# Side-chain swaps in a nanobody against a Sphingomonadaceae monooxygenase

The target was a monooxygenase from Sphingomonadaceae.

Target sequence: MSEMRIEAATFREVLGHYPTGVCVITAINAQGSPVGMVVGSFSSVSLDPPLVGFFPAANSSSWPQIEMAGHFCVNVLASDQTALCRQIAGPGDKFAGIEFSISEHGLPLLAGAMASIECQLESVTAAGDHFLVLGRVIKLEAHRQTDPMLFFRGRYGGFADAA

Starting nanobody, numbered sequentially along the chain: QVQLQESGGGLVQPGGSLRLSCAASGLTFNSYAMGWFRQAPGKEREFVAMITLSGGSTDYADSVKGRFTISRDNGKNTVYLQMDSLKPEDTAVYYCAALKNSPREYRYPSAYDSWGQGTQVTVSS

However believable they look, the structures and binding effects described here were all computed, and none was measured.

## CDR1, CDR2 and CDR3 around the target's helix and strand

The first candidate, R104K in CDR3, was predicted to be harmless, though no gain. The binder's Arg104 had hydrogen-bonded to target His71, whereas lysine found no lasting partner. That bond was apparently worth little, as is common when water can satisfy the same groups. The starting design remained the incumbent, the best so far and the base for the next swap.

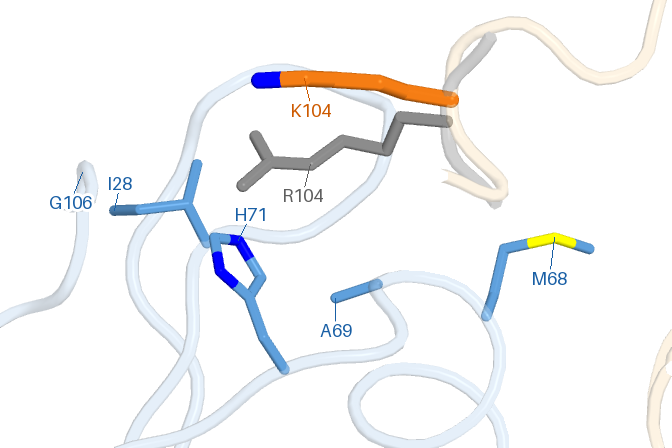
R104K near target Met68, Ala69 and His71, with the old side chain in gray, the new one in orange and target residues in blue. Only one of the repeated predictions is pictured each time, with dashes for its possible hydrogen bonds; a bond that most other predictions lack is treated as absent in the text.

S31G, in CDR1, left predicted binding about the same. Ser31 had hydrogen-bonded to the backbone of target Glu122 and rested against Ser123, both on a strand, and glycine only grazed them. The binder's Lys100 also ceased to sit near the like charge of target Arg136, so a small loss and a small relief may have cancelled. Serine stayed.

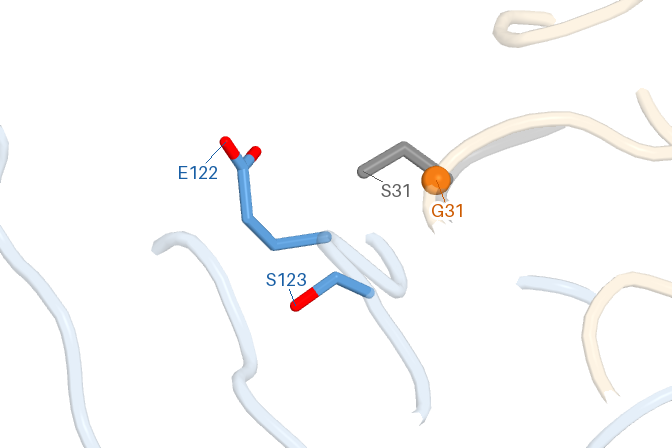
S31G beside target Glu122 and Ser123.

With G56R+S57M in CDR2, the nanobody was predicted to bind worse. Gly56 had lain at the edge of contact with target Pro64 and Glu67, and Ser57 with Pro64 and Met68, all on a helix. The candidate could not be placed reliably, so its new contacts were unknown. One or both long side chains may have been too much for the space, and the pair was dropped.

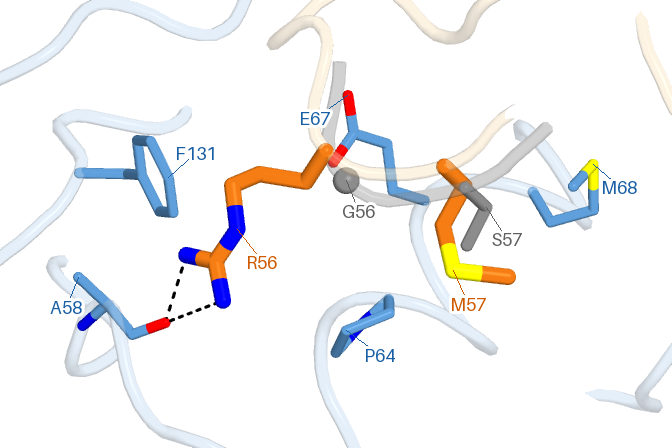
G56R+S57M with target Pro64, Glu67, Met68 and Phe131.

The CDR3 swap P103G ranked level with the incumbent. Pro103 had leaned on target Ala69 and Gly70, where the helix gives way to a loop, and glycine hardly reached them. Elsewhere, binder Ser57 settled against target Met68, and binder Lys100 was no longer close to target Arg136. The proline ring seemed dispensable, but removing it earned nothing and the swap was not kept.

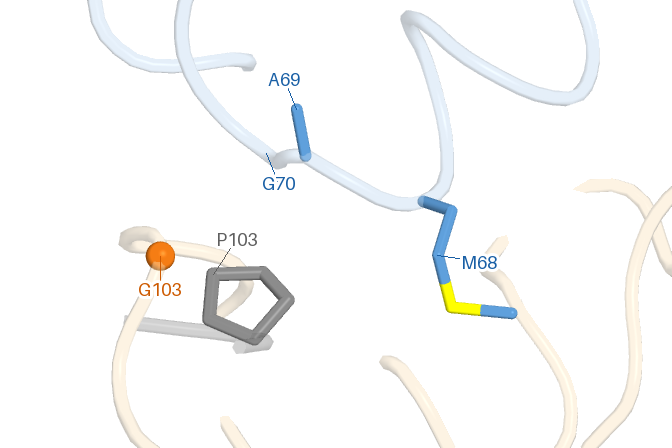
P103G next to target Met68, Ala69 and Gly70.

## Along the helix, from target Pro64 to Gly70

Predicted affinity increased with N101Y in CDR3. Asn101 had hydrogen-bonded to target Gln120; tyrosine instead bonded to the backbone of target Met68 and lay against Gly70. Glycine leaves its backbone exposed, which can suit a flat ring with a polar tip. That probably outweighed the loss of the backbone hydrogen bond from binder Leu53 to target Glu67. This candidate became the incumbent.

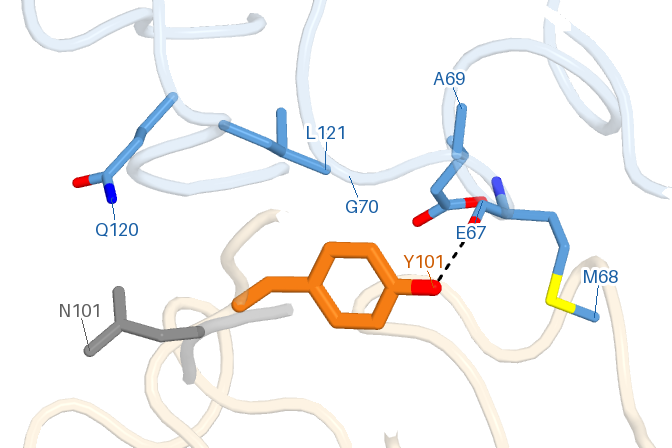
N101Y among target Met68, Gly70 and Gln120.

G56V, in CDR2, was predicted to be helpful. Where glycine had scarcely met the helix, valine nestled against target Pro64, Glu67 and the strand residue Phe131, and binder Leu53 recovered its backbone bond to Glu67. A compact hydrophobic group plausibly filled a gap between the proline and phenyl rings. The earlier G56R+S57M result had therefore not meant that this position needed glycine. Val56 was carried forward.

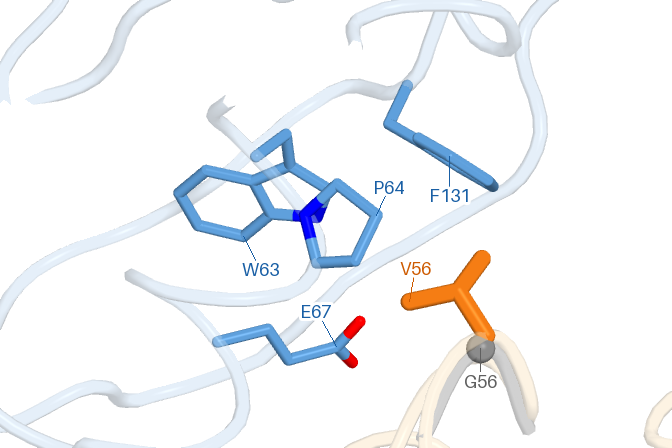
G56V with target Trp63, Pro64, Glu67 and Phe131.

## The strand from target Gln120 to Thr125

N30Q+T58V, spanning CDR1 and CDR2, ranked worse and was set aside. Gln30 kept the backbone-to-backbone bond and packing with target Val124, but lost asparagine's additional hydrogen bonds to the Val124 backbone and to Thr125. Binder position 58 only brushed target Met68 with either side chain.

CDR2 loosened too: Leu53 lost its backbone bond to target Glu67, Val56 came away from that same residue, and Ser57 left target Met68. Glutamine's extra methylene may have misplaced its amide, or Val58 may have disturbed CDR2; the pair could not separate these explanations.

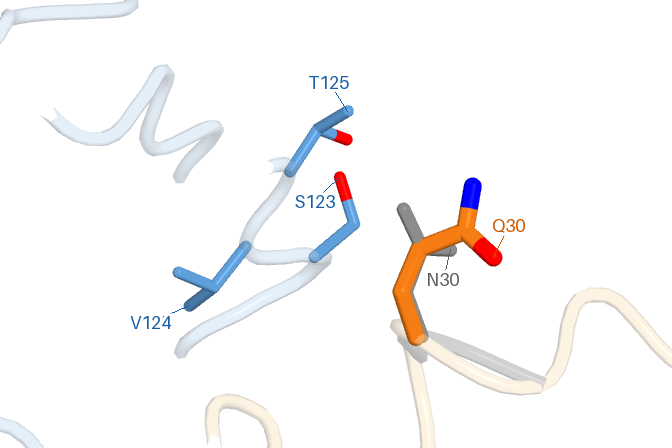
N30Q alongside target Ser123, Val124 and Thr125.

Predicted binding was stronger with L53M+P103F, in CDR2 and CDR3. Met53 preserved leucine's backbone bond to target Glu67 and its contacts with Leu121, Ser123 and Val124, and added Glu122. Pro103 had by then rested only on target Ala69, while phenylalanine covered Gly70 and Leu121 as well. Binder Tyr101 gained a hydrogen bond to target Glu122, and binder Val56 slipped off target Glu67.

A flexible methionine can follow a strand, and a phenyl ring can span more surface than proline. Either could have supplied the gain, and both entered the incumbent.

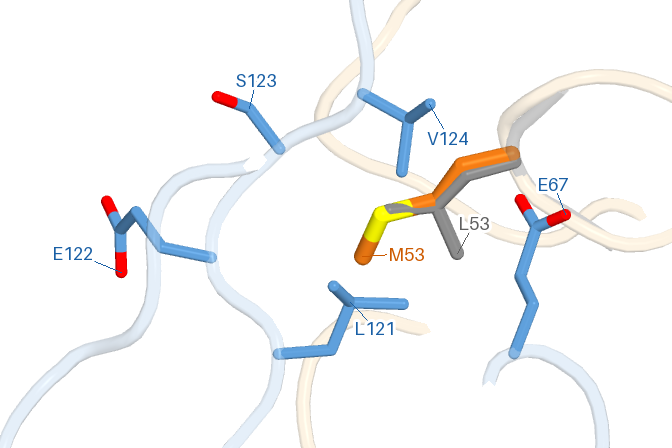
L53M with target Glu67 and the stretch from Leu121 to Val124.

The CDR3 candidate K100R+S102N+Y106R was predicted to bind better. Arg100 retained lysine's salt bridge to target Glu122 and added a hydrogen bond to its backbone, although it lay near the positive charge of target Arg136. Asn102 just skimmed target Gln120, where serine had had no stable contact. Arg106 lay on target Met68 as tyrosine had, and binder Phe103 now joined it there.

In exchange, binder Tyr101 lost its bond to target Glu122, and binder Asn30 lost its packing and additional bond with target Val124. Arginine's broad guanidinium group can engage a carboxylate and a backbone carbonyl together, making Arg100 an attractive explanation, but no candidate isolated it. All three swaps were kept.

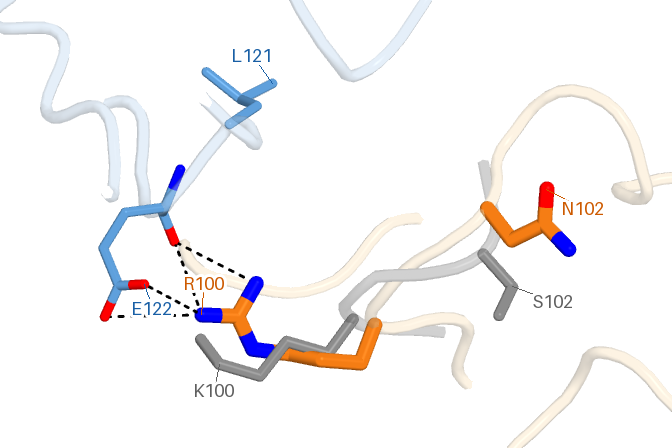
K100R+S102N near target Leu121 and Glu122.

N30S in CDR1 made no appreciable difference to predicted affinity. Serine held the backbone-to-backbone bond with target Val124 and gave up the hydrogen bond to Thr125. In this incumbent, then, the asparagine side chain seemed to add little, which also cast doubt on the lost Thr125 bond as the reason N30Q+T58V had suffered. Asn30 remained.

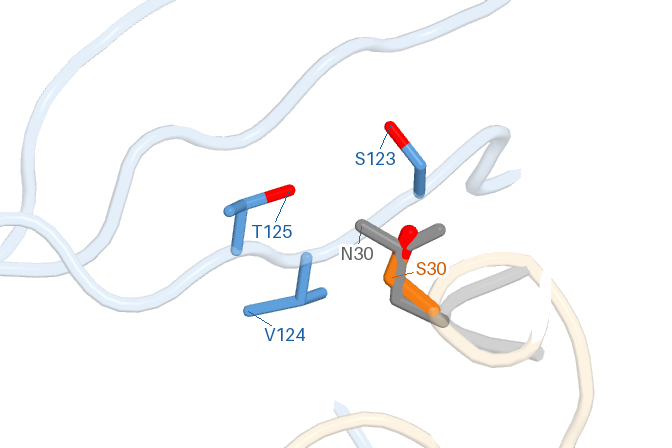
N30S beside target Ser123, Val124 and Thr125.

## Target Glu67, Met68 and their surroundings

S54K, in CDR2, was predicted to be very harmful and was rejected. Ser54 had hydrogen-bonded to target Glu67 through both backbone and side chain while tucked against Val124 and Phe131. With lysine, no trustworthy arrangement of the complex emerged. A positive charge near a glutamate can look inviting, but this spot probably had room only for a short side chain, with the hydroxyl already at the necessary distance.

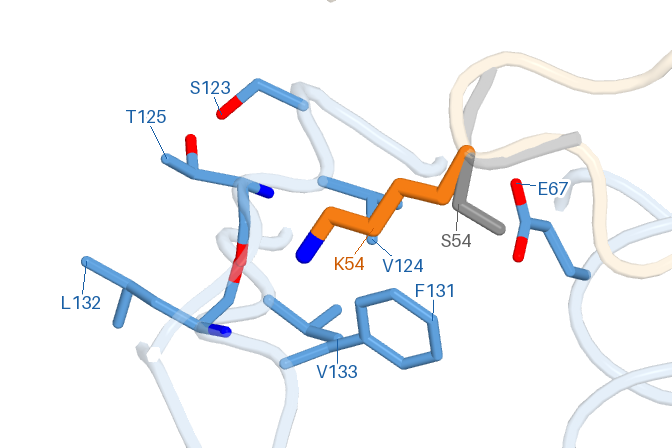
S54K overlaid on the incumbent's pose, with target Glu67, Val124 and Phe131.

N30D+S57D, in CDR1 and CDR2, ranked far worse. Asn30 had bonded to target Val124 and Thr125, while Ser57 had bonded to the backbone of target Pro64 and touched Pro64 and Met68. The candidate's placement was too uncertain to read contacts from. Charged aspartate cannot donate a side-chain hydrogen bond, and it may have been unwelcome on a surface already carrying target Glu67 and Glu122. Neither swap could be blamed alone, and neither was retained.

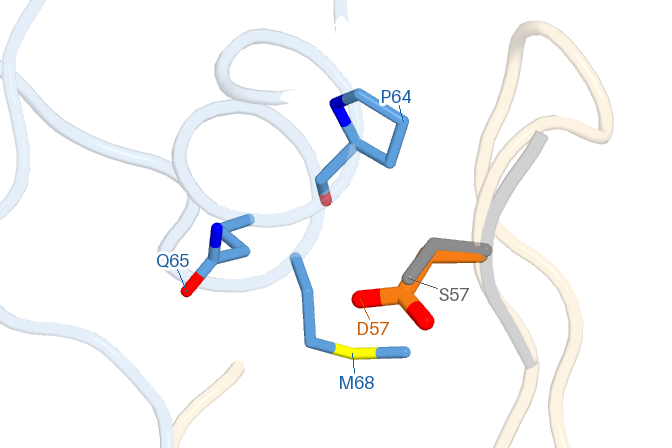
S57D superimposed on the incumbent's pose, near target Pro64, Gln65 and Met68.

Predicted affinity decreased sharply with S54K+V56Y+Y101K, across CDR2 and CDR3. In the incumbent, Ser54 had gripped target Glu67, Val56 had fitted against target Pro64, Glu67 and Phe131, and Tyr101 had come to rest on target Gln120. The modelling gave no dependable picture of their replacements. Since S54K had caused a large drop by itself, this result said little about Tyr56 or Lys101. The incumbent stood.

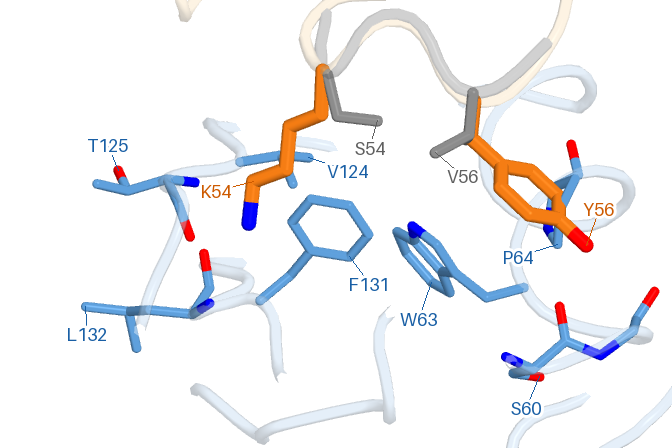
V56Y+S54K laid onto the incumbent's pose, with target Trp63, Pro64, Val124 and Phe131.

T52R+D59S+R100K, also in CDR2 and CDR3, was predicted to bind much worse. Thr52 had hydrogen-bonded to target Glu67 and sat against Glu67 and Met68, Asp59 had been marginal to target Met68, and Arg100 had held target Glu122. No convincing bound position was found. Crowding by Arg52 was a reasonable suspicion, because position 59 was peripheral and Lys100 had served in earlier incumbents, but it was not tested alone. All three were discarded.

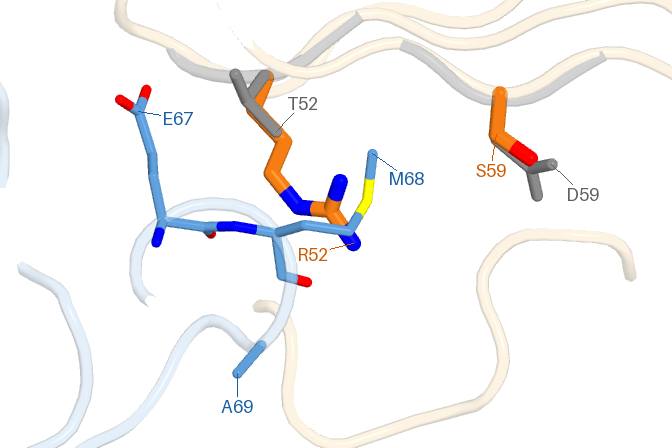
T52R+D59S mapped onto the incumbent's pose, beside target Glu67, Met68 and Ala69.

For S54D+S57N+R100F, in the same two loops, predicted binding was far weaker. The original residues had hydrogen-bonded to target Glu67, Pro64 and Glu122 respectively, and the new contacts could not be established. Asp54 would presumably have faced the like charge of target Glu67, Asn57 needed more room than serine, and Phe100 could form no salt bridge. Any of these might have contributed, and the incumbent was unchanged.

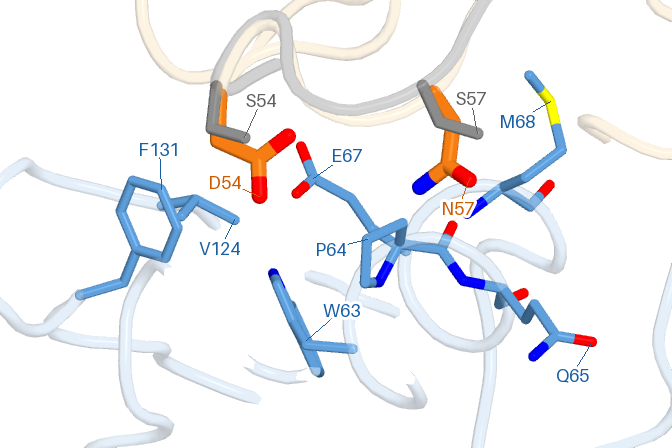
S57N+S54D placed on the incumbent's pose, with target Pro64, Glu67, Met68 and Phe131.

D59E+N102W+R106E, again in CDR2 and CDR3, was predicted to be harmful. Glu59 reached target Met68 more fully than aspartate had, while Glu106 largely lost arginine's contact with it. Trp102 replaced a glancing contact with target Gln120 by a hydrogen bond to the Met68 backbone and packing against Gly70 and Leu121. Binder Tyr101 regained its bond to target Glu122, but binder Phe103 left target Met68 and Gly70 for His71.

With so much gained, the contacts did not clearly explain the decline. Tryptophan may have displaced its neighbor, or the more negative binder may have suited the target's glutamates less well. These swaps were not adopted.

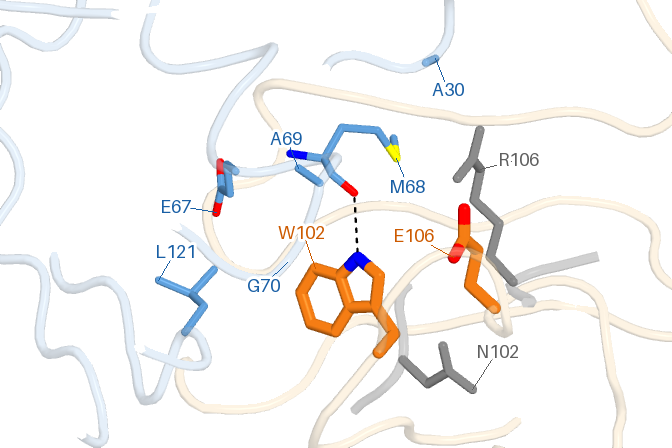
N102W+R106E with target Met68, Ala69, Gly70 and Leu121.

## The whole interface

The best design combined L53M+G56V+K100R+N101Y+S102N+P103F+Y106R. It was predicted to bind far better than the starting nanobody, and its interface was modelled with confidence.

Its sequence: QVQLQESGGGLVQPGGSLRLSCAASGLTFNSYAMGWFRQAPGKEREFVAMITMSGVSTDYADSVKGRFTISRDNGKNTVYLQMDSLKPEDTAVYYCAALRYNFRERRYPSAYDSWGQGTQVTVSS

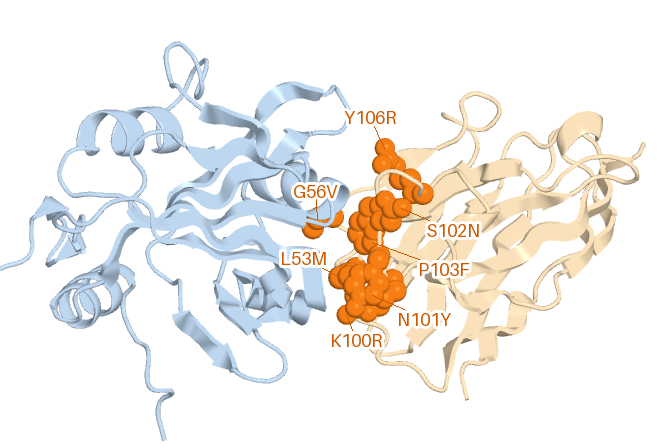
The whole final complex, with the target in pale blue, the binder in pale orange and side chains that differ from the start as orange spheres.

The predictions favored a binder whose CDR2 fitted closely around target Glu67. Small hydroxyl-bearing residues carried that fit: Thr52 and Ser54 bonded to the glutamate, and Ser57 to the backbone of target Pro64. Around them, hydrophobic binder residues covered the surface, with compact Val56 against target Pro64 and Phe131, Met53 along the strand, and Met50 on target Met68.

In CDR3, the predictions favored tyrosine at 101, although its partners shifted between designs. They also favored combinations with an aromatic Phe103 over the end of the helix, a positive Arg100 at target Glu122, and a long Arg106 on target Met68. Only N101Y and G56V showed predicted gains in isolation. CDR1 appeared to contribute mainly through the backbone pairing of position 30 with target Val124, and binder positions 30, 31 and 104 each tolerated a smaller residue.

The clearest thing to avoid was lysine at binder position 54. On the less direct evidence of combined swaps, the predictions also disfavored long or bulky side chains at 52, 56 and 57, and added negative charge facing this site.